# Nanobody replacements against a bacterial HPt domain

The target, a bacterial HPt domain-containing protein: MGQIWTIDDLADRGFVVEDGLEMCAGDEELYLEVLEEALAEGEEKIPLLRRLYEQKDYEGYLVEVHGLKNAMRSIGANHLSEAAKIQEFAVKEQTYEKIDENVEALLLEYQDVVDTLKELFRS

The starting nanobody (VHH): QVQLVESGGGLVQPGGSLRLSCVASGFTFPTLYDNWFRQAPGKEREFVAGVPSDIGRTYYADSVKGRFTVSRDDAKNTVYLQMNSLKPEDTGVYYCKRENRETGDSLWGQGTQVTVSS

Structure prediction before any mutation:
């Protein structure tokens, strides 16, 4: 596969690139650095979130979805940020059935973000 | 009244195909996430596929990736699940779910039976 990804290709994958760039004061090099950091974090956080959920460690889960919400918003991954926000509120409100219904979908969305970023940084 | 009604289930041989439909009636929300779930006898309900209304992405459980395709027809307020290369482990009741992405509230259909058997 000879396709080279750019920041503009992220928009086709559901990123609001303009929001992410604005968070970086328009600095594309900084945005790319933040995106690369998000990739590394996602590779670690996906299995962490799954373990916390499976162990019913909702206190730890809350911390991680709160962080996910903010991290995804900072890079323009707004759909995943909203999913994490819904999970965060469900923990705070103790509506655990809502968490059960949506956690797999959340993790699949997160994996898609990670896979997208892998394509962007593919060498 | 707002309802989700699934159809298209049935009995099919391994390797066969089915197409499920989920018709939503009533008003809709500005931002939606439509999903398919399934439940085999004695098992918990599991996510199968999802299609958001506001981005051009679809999501699939690993067990169905490459075999199932979820899509939506907004003019008909309908979500489809095309199921190819069906296996006995795909047997179960398939439910569609519509999530309001602003509130996290969801509506569920009553389900349609899919049986994959020789």
């Amino acid at each position: 596969m000879g396709q080279i990804w750019t920041i503009d290709d992220l928009a086709d994958r559901g990123f609001v690139v303009e929001d992410g760039l604005e968070m970086c004061a328009g600095d594309e090099e900084l945005y790319l650095e933040v995106l690369e950091e998000a990739l590394a974090e996602g590779e670690e956080k996906i299995p962490l979130l799954r373990r916390l959920y499976e162990q019913k460690d909702y206190e730890g889960y809350l911390v991680e979805v709160h962080g996910l919400k903010n991290a995804m918003r900072s890079i323009g991954a707004n759909h995943l940020s909203e999913a994490a926000k819904i999970q965060e509120f469900a923990v705070k409100e103790q509506t655990y059935e809502k968490i059960d219904e949506n956690v797999e979908a959340l993790l699949l969305e997160y994996q898609d973000v990670v896979d997208t970023l892998k394509e962007l940084f593919r060498s | 009244q707002v309802q989700l009604v699934e159809s298209g289930g049935g009995l099919v041989q391994p390797g066969g195909s089915l197409r499920l439909s989920c018709v939503a009636s009533g008003f809709t929300f500005p931002t939606l996430y439509d999903n398919w779930f399934r439940q085999a006898p004695g098992k918990e309900r599991e996510f199968v596929a999802g299609v958001p209304s506001d981005i051009g992405r679809t999501y699939y459980a690993d067990s169905v990736k490459g075999r199932f395709t979820v899509s939506r027809d907004d003019a008909k307020n309908t979500v489809y699940l095309q199921m190819n290369s069906l296996k006995p482990e795909d047997t179960g009741v398939y439910y569609c779910k519509r999530e309001n992405r602003e509130t996290g509230d969801s509506l569920w259909g009553q389900g349609t039976q899919v049986t994959v058997s020789s």

The site is mostly helical and rich in charged side chains. The binder's CDR2 lies against the target's Arg13, Gly14, His79 and Asp112, while CDR3 reaches the target's His79, Ala83, Lys98, Asn102 and Glu109. The binder's framework residues Phe47 and Trp108 rest on the target helix running from Glu101 through Leu108.

Numbering is sequential along each chain and follows no antibody scheme. All structures and binding effects here are computed, and none has been measured.

## K97N

As a result of K97N, predicted affinity falls sharply. The binder's Lys97, in CDR3, hydrogen-bonds to the target's Asn102, and the mutant has no reliable pose. Asparagine is shorter and uncharged, so I suspect this acidic stretch of the target needs lysine's reach or charge.

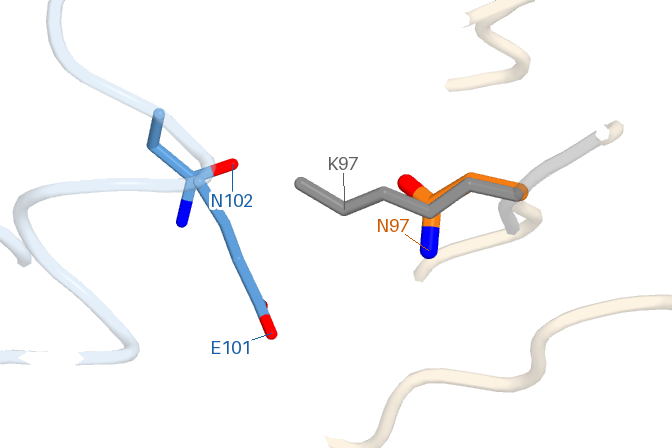
K97N overlaid on the earlier pose by the target's Glu101 and Asn102, with the old side chain gray, the new one orange and target residues blue. Throughout, dashed lines are the polar contacts of just the one model drawn; the text follows the consensus of the predictions, so the two can differ.

## T103S

I'd call T103S a loser for predicted binding. The binder's Thr103, in CDR3, only grazes the target's Lys98, yet the serine mutant cannot be placed with confidence. That contact explains little, though threonine's branching may help shape the loop.

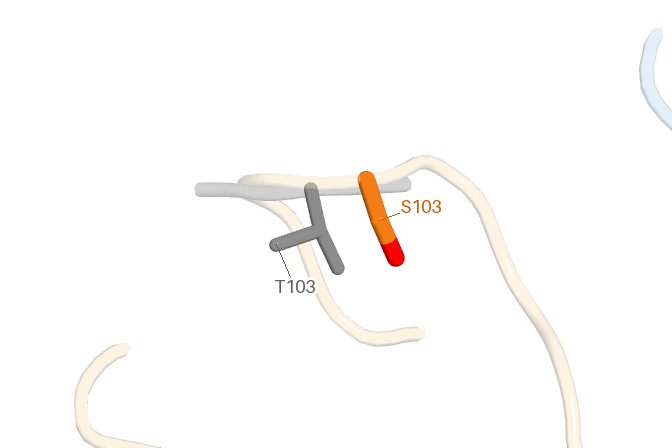
T103S, with no target residue close enough to draw.

## R57L, Y59E and S106Y

Predicted binding after R57L, Y59E and S106Y is much weaker. In CDR2, the binder's Arg57 forms a salt bridge with the target's Asp112, and Tyr59 lies across the target's Leu108, Glu109 and Asp112. The binder's Ser106, in CDR3, just brushes the target's Glu101. The mutant has no dependable pose. Removing a positive charge and adding a negative one beside an acidic patch looks unfavorable, but I cannot single out a replacement.

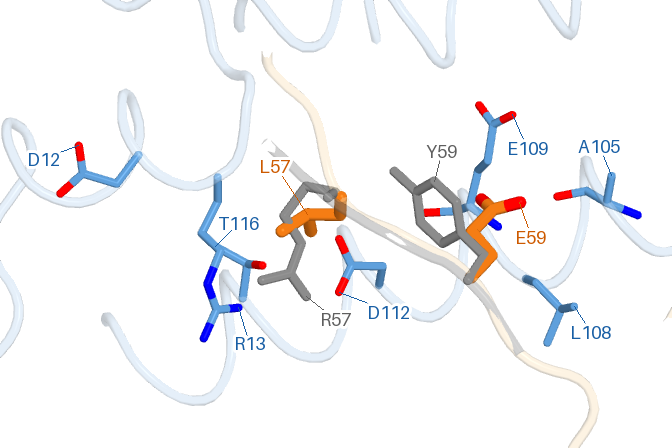
Y59E and R57L overlaid on the earlier pose, near the target's Arg13, Leu108, Glu109 and Asp112.

## I55L, R57N and S106H

With I55L, R57N and S106H, predicted affinity roughly holds. The binder's Leu55 keeps isoleucine's contact with the target's His79 but loses Gly14. Asn57 trades the salt bridge for hydrogen bonds to the target's Asp112 and Arg13 backbone, and His106 hydrogen-bonds to the target's Glu101 and Asn102.

Elsewhere, the binder's Leu32 engages the target's His79 and Ala83, while the binder's Arg101 loses its hydrogen bonds to that histidine. Gains and losses may cancel, and the starting sequence remains the best design so far.

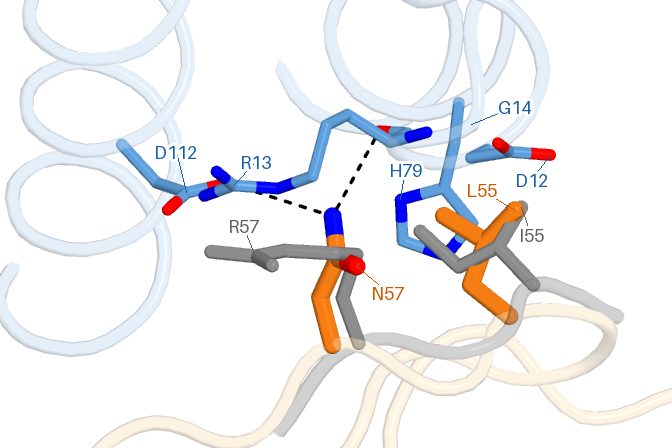
R57N and I55L beside the target's Arg13, Gly14, His79 and Asp112.

## Y59D, R101F and D105P

I'd call Y59D, R101F and D105P a heavy loser for modelled binding. Aspartate replaces the binder's Tyr59 ring against an acidic surface. The CDR3 replacements remove the salt bridges from the binder's Arg101 to the target's Glu109 and from the binder's Asp105 to the target's Lys98. No convincing pose emerges, and any of the three could be responsible.

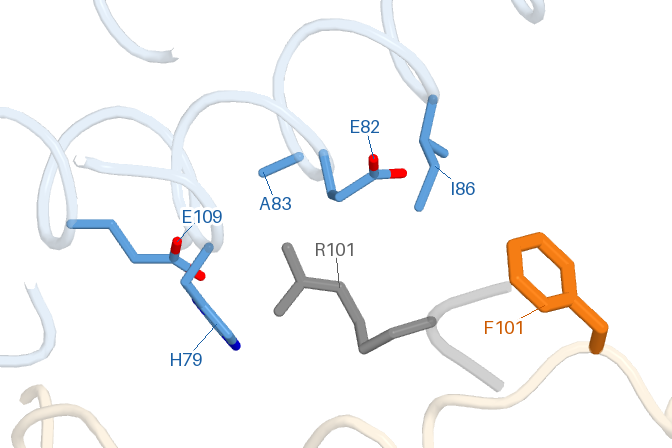
R101F overlaid on the earlier pose, near the target's His79, Glu82, Ala83 and Glu109.

## R101N, G104V and S106P

Binding after R101N, G104V and S106P is predicted to be far weaker. The binder gives up the long, charged Arg101, which reaches the target's His79 and Glu109. Its Gly104 and Ser106 make only glancing contacts, but valine and proline both restrict the backbone and could distort CDR3. The mutant's placement is too uncertain to check this.

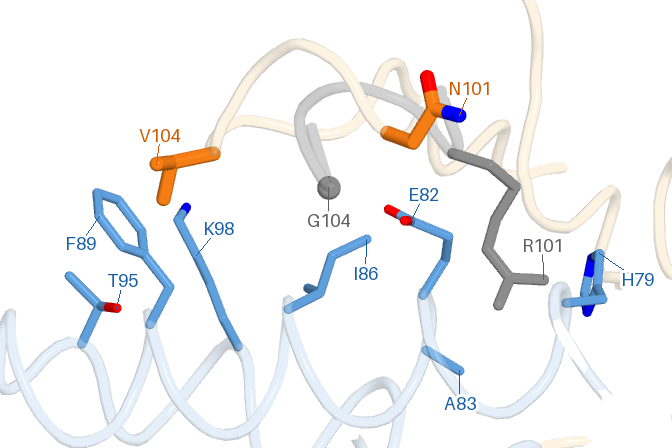
R101N and G104V near the target's His79, Glu82, Ile86 and Lys98.

## Y33F, P52N and D54Y

Following Y33F, P52N and D54Y, computed affinity stays about level. The binder's Phe33, in CDR1, keeps the target's Ala105 and adds His79. In CDR2, Asn52 and Tyr54 both stay against the target's His79, and Tyr54 also reaches Gly14. The binder's Leu32 moves in again, but its Ile55 leaves the target's His79 and its Arg57 stops resting on the target's Arg13. The contacts shift without net benefit, so nothing is carried forward.

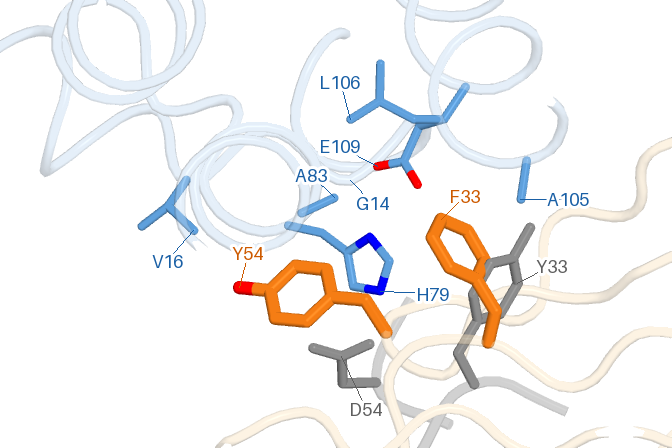
Y33F and D54Y with the target's Gly14, His79, Ala105 and Glu109.

## R57T

I'd call R57T a big loser for predicted binding. The binder's Arg57 pairs with the target's Asp112 despite lying near the target's like-charged Arg13, and with threonine no trustworthy pose remains. Asparagine, which still bonds to Asp112, was tolerated alongside other replacements. My inference is that this position needs a polar group able to reach that aspartate.

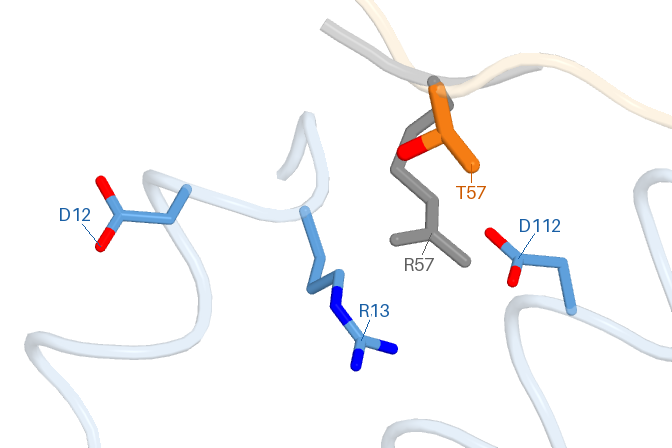
R57T overlaid on the earlier pose, by the target's Asp12, Arg13 and Asp112.

## S106K

Modelled binding after S106K is much weaker. The binder's Ser106 sits at the edge of the target's Glu101, so lysine might seem a natural partner, but the mutant finds no clear pose. Histidine was accommodated here in combination, so size alone is an unlikely cause. Repulsion from the target's nearby Lys98 is one possibility.

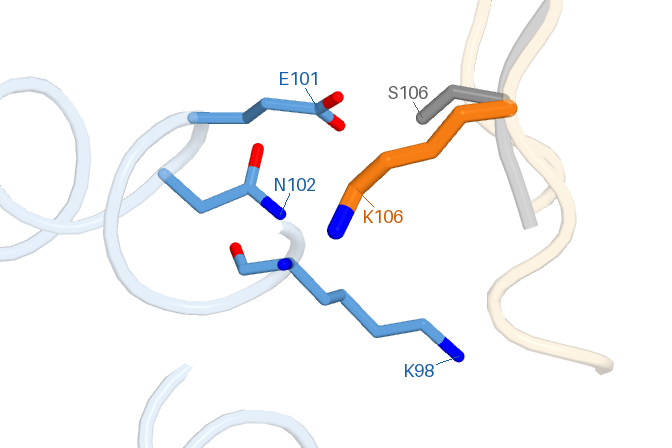
S106K overlaid on the earlier pose, among the target's Lys98, Glu101 and Asn102.

## D54N

As a result of D54N, predicted affinity rises sharply. The binder's Asp54 rests against the target's His79, whereas Asn54 hardly meets it. The binder's Pro52 and Ile55 also leave that histidine, while Leu32 makes a backbone hydrogen bond to it and lies against both it and the target's Ala83.

The Leu32 contacts also appeared in both neutral mutants, so they do not explain the gain by themselves. D54N is carried forward into the best design so far.

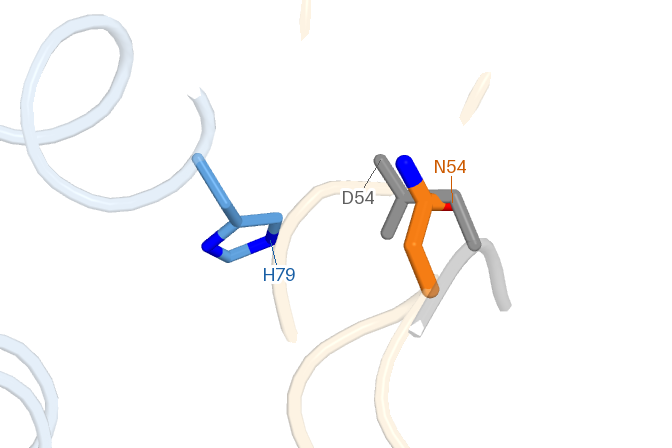
D54N beside the target's His79.

## R101F

I'd call R101F, on its own, a loser for expected binding. In the best design so far, the binder's Arg101 forms a salt bridge with the target's Glu82. Phenylalanine still touches that glutamate but cannot pair with its charge, which probably accounts for the loss.

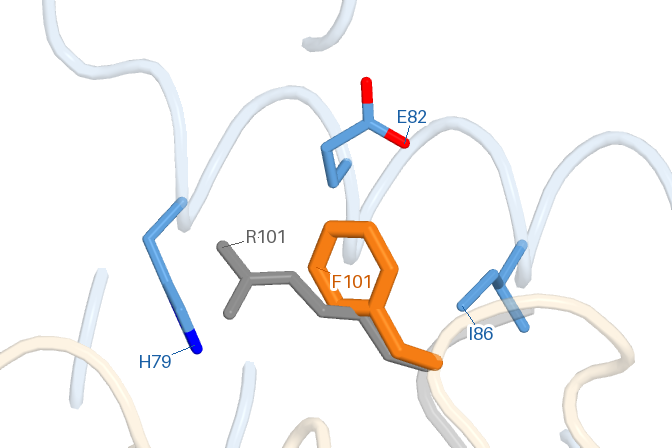
R101F near the target's His79, Glu82 and Ile86.

## T103E

Predicted binding after T103E is weaker. The binder's Thr103 now makes a backbone hydrogen bond to the target's Lys98, while Glu103 keeps no lasting contact. A new salt bridge from the binder's Lys97 to the target's Glu101 does not make up for it. Since serine also fared worse, I suspect threonine helps position this backbone.

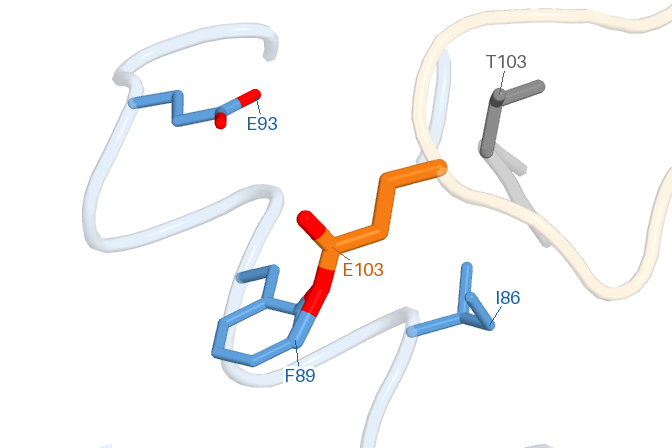
T103E with the target's Ile86, Phe89 and Glu93.

## E99Q

As a result of E99Q, computed affinity increases greatly. The binder's Glu99, in CDR3, touches and hydrogen-bonds to the target's Asn102, and Gln99 keeps the contact without the bond. The contacts therefore do not explain the gain. Plausibly, a neutral amide is easier to bury against this acidic face than a carboxylate. E99Q joins D54N in the best design so far.

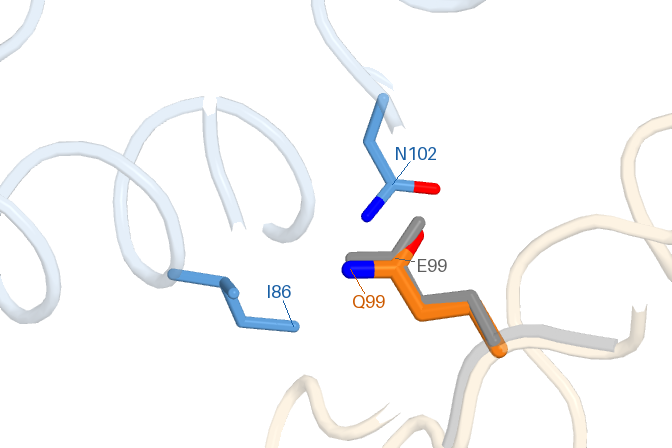
E99Q next to the target's Ile86 and Asn102.

## N35L, S53E and Y59K

I'd call N35L, S53E and Y59K a major loser for predicted binding. The binder's Leu35, in CDR1, settles against the target's Ala105, and Glu53, in CDR2, only skims the target's His79, as serine did. Lys59 gains a salt bridge to the target's Asp112 but loses tyrosine's contact with Glu109.

Meanwhile, the binder's Lys97 no longer rests on the target's Glu101, and its Trp108 loses a hydrogen bond there. The new salt bridge does not rescue the combination.

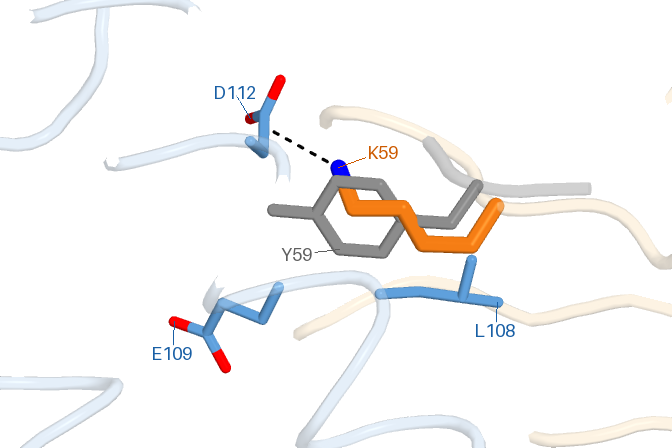
Y59K against the target's Leu108, Glu109 and Asp112.

## T31V, N54D and G56D

Binding after T31V, N54D and G56D is predicted to be stronger. Position 31 is in the binder's CDR1 and the other two are in CDR2. None contacts the target steadily before or after, so any effect is presumably indirect, perhaps through loop shape.

All three enter the best design so far, and none can be credited alone. Aspartate is now back at position 54, so the earlier D54N gain is no general rule against negative charge there.

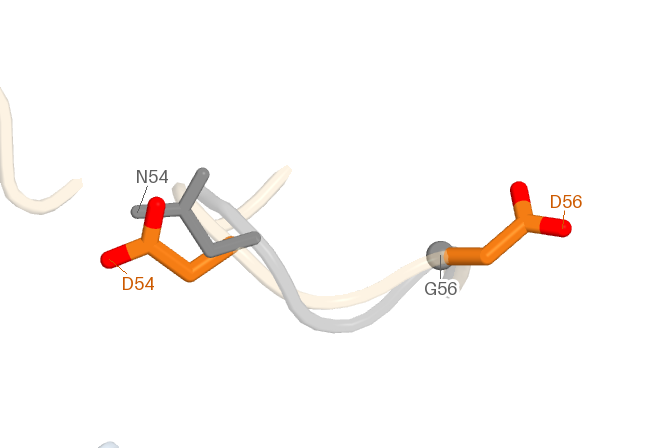
N54D and G56D, with no target residue near enough to draw.

## N35R, S53D and Y59F

With N35R, S53D and Y59F, predicted affinity drops steeply. The binder's Arg35 adds hydrogen bonds to the target's Asn102 and Glu101 backbone, and Phe59 keeps tyrosine's contacts. However, the binder's Ser53 now hydrogen-bonds to the target's His79 through both backbone and side chain, and Asp53 loses those bonds.

At the target's Glu101, the binder's Lys97 gains a salt bridge while its Ser106 and Trp108 lose their hydrogen bonds. Both mutants that enlarge positions 35 and 53 disturb this spot, although the cause is not isolated.

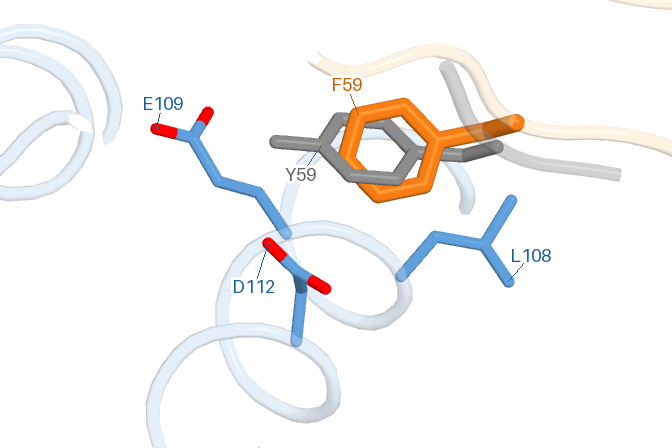
Y59F against the target's Leu108, Glu109 and Asp112.

## I55R

I'd call I55R a loser for modelled binding. The binder's Ile55 lies against the target's Gly14. Arginine instead forms salt bridges with the target's Glu109 and Asp112 and a hydrogen bond to the Arg13 backbone. The binder's Asp54 also ends up against the target's His79, close to the like-charged Glu82. That repulsion and the lost nonpolar contact may outweigh the new bonds.

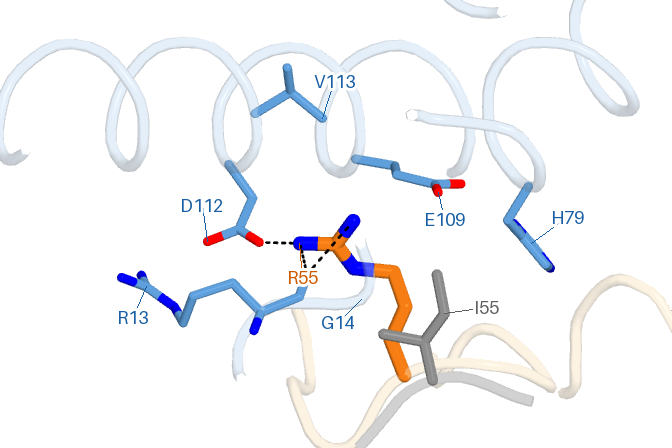
I55R among the target's Arg13, Gly14, Glu109 and Asp112.

## What this target wants from a binder

The best design overall carries T31V, G56D and E99Q, with position 54 back at its original aspartate. It is predicted to bind far better than the start, with a confidently modelled interface.

Its sequence: QVQLVESGGGLVQPGGSLRLSCVASGFTFPVLYDNWFRQAPGKEREFVAGVPSDIDRTYYADSVKGRFTVSRDDAKNTVYLQMNSLKPEDTGVYYCKRQNRETGDSLWGQGTQVTVSS

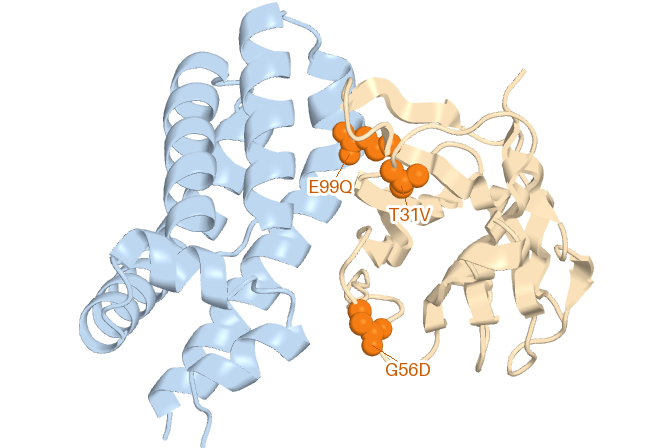
The final complex, with the target pale blue, the binder pale orange and side chains that differ from the start as orange spheres.

The predictions favor a binder that combines nonpolar contact with well-placed charges. The binder's Leu32, Tyr33, Pro52 and Ser53 surround the target's His79, with the small serine supplying hydrogen bonds. Its aromatic Phe47 and Tyr59 cover the target helix around Leu108, and its nonpolar Ile55 meets the target's Gly14. The binder's Ser106 and Trp108 hydrogen-bond to the target's Glu101.

For charge, the predictions favor the binder's Arg57 against the target's Asp112, its Arg101 against the target's Glu82, and its Asp105 against the target's Lys98. Beside the target's Asn102, they favor a long, positive lysine at binder position 97 and a neutral glutamine at 99, with threonine kept at 103 nearby.

They argue against shortening the binder's Lys97, putting threonine at 57 or phenylalanine at 101, and adding positive charge at 55 or 106. Replacing the binder's Tyr59 or enlarging its Asn35 and Ser53 also looks risky, though that evidence comes only from combinations. On this surface, an extra salt bridge or hydrogen bond does not by itself improve predicted binding.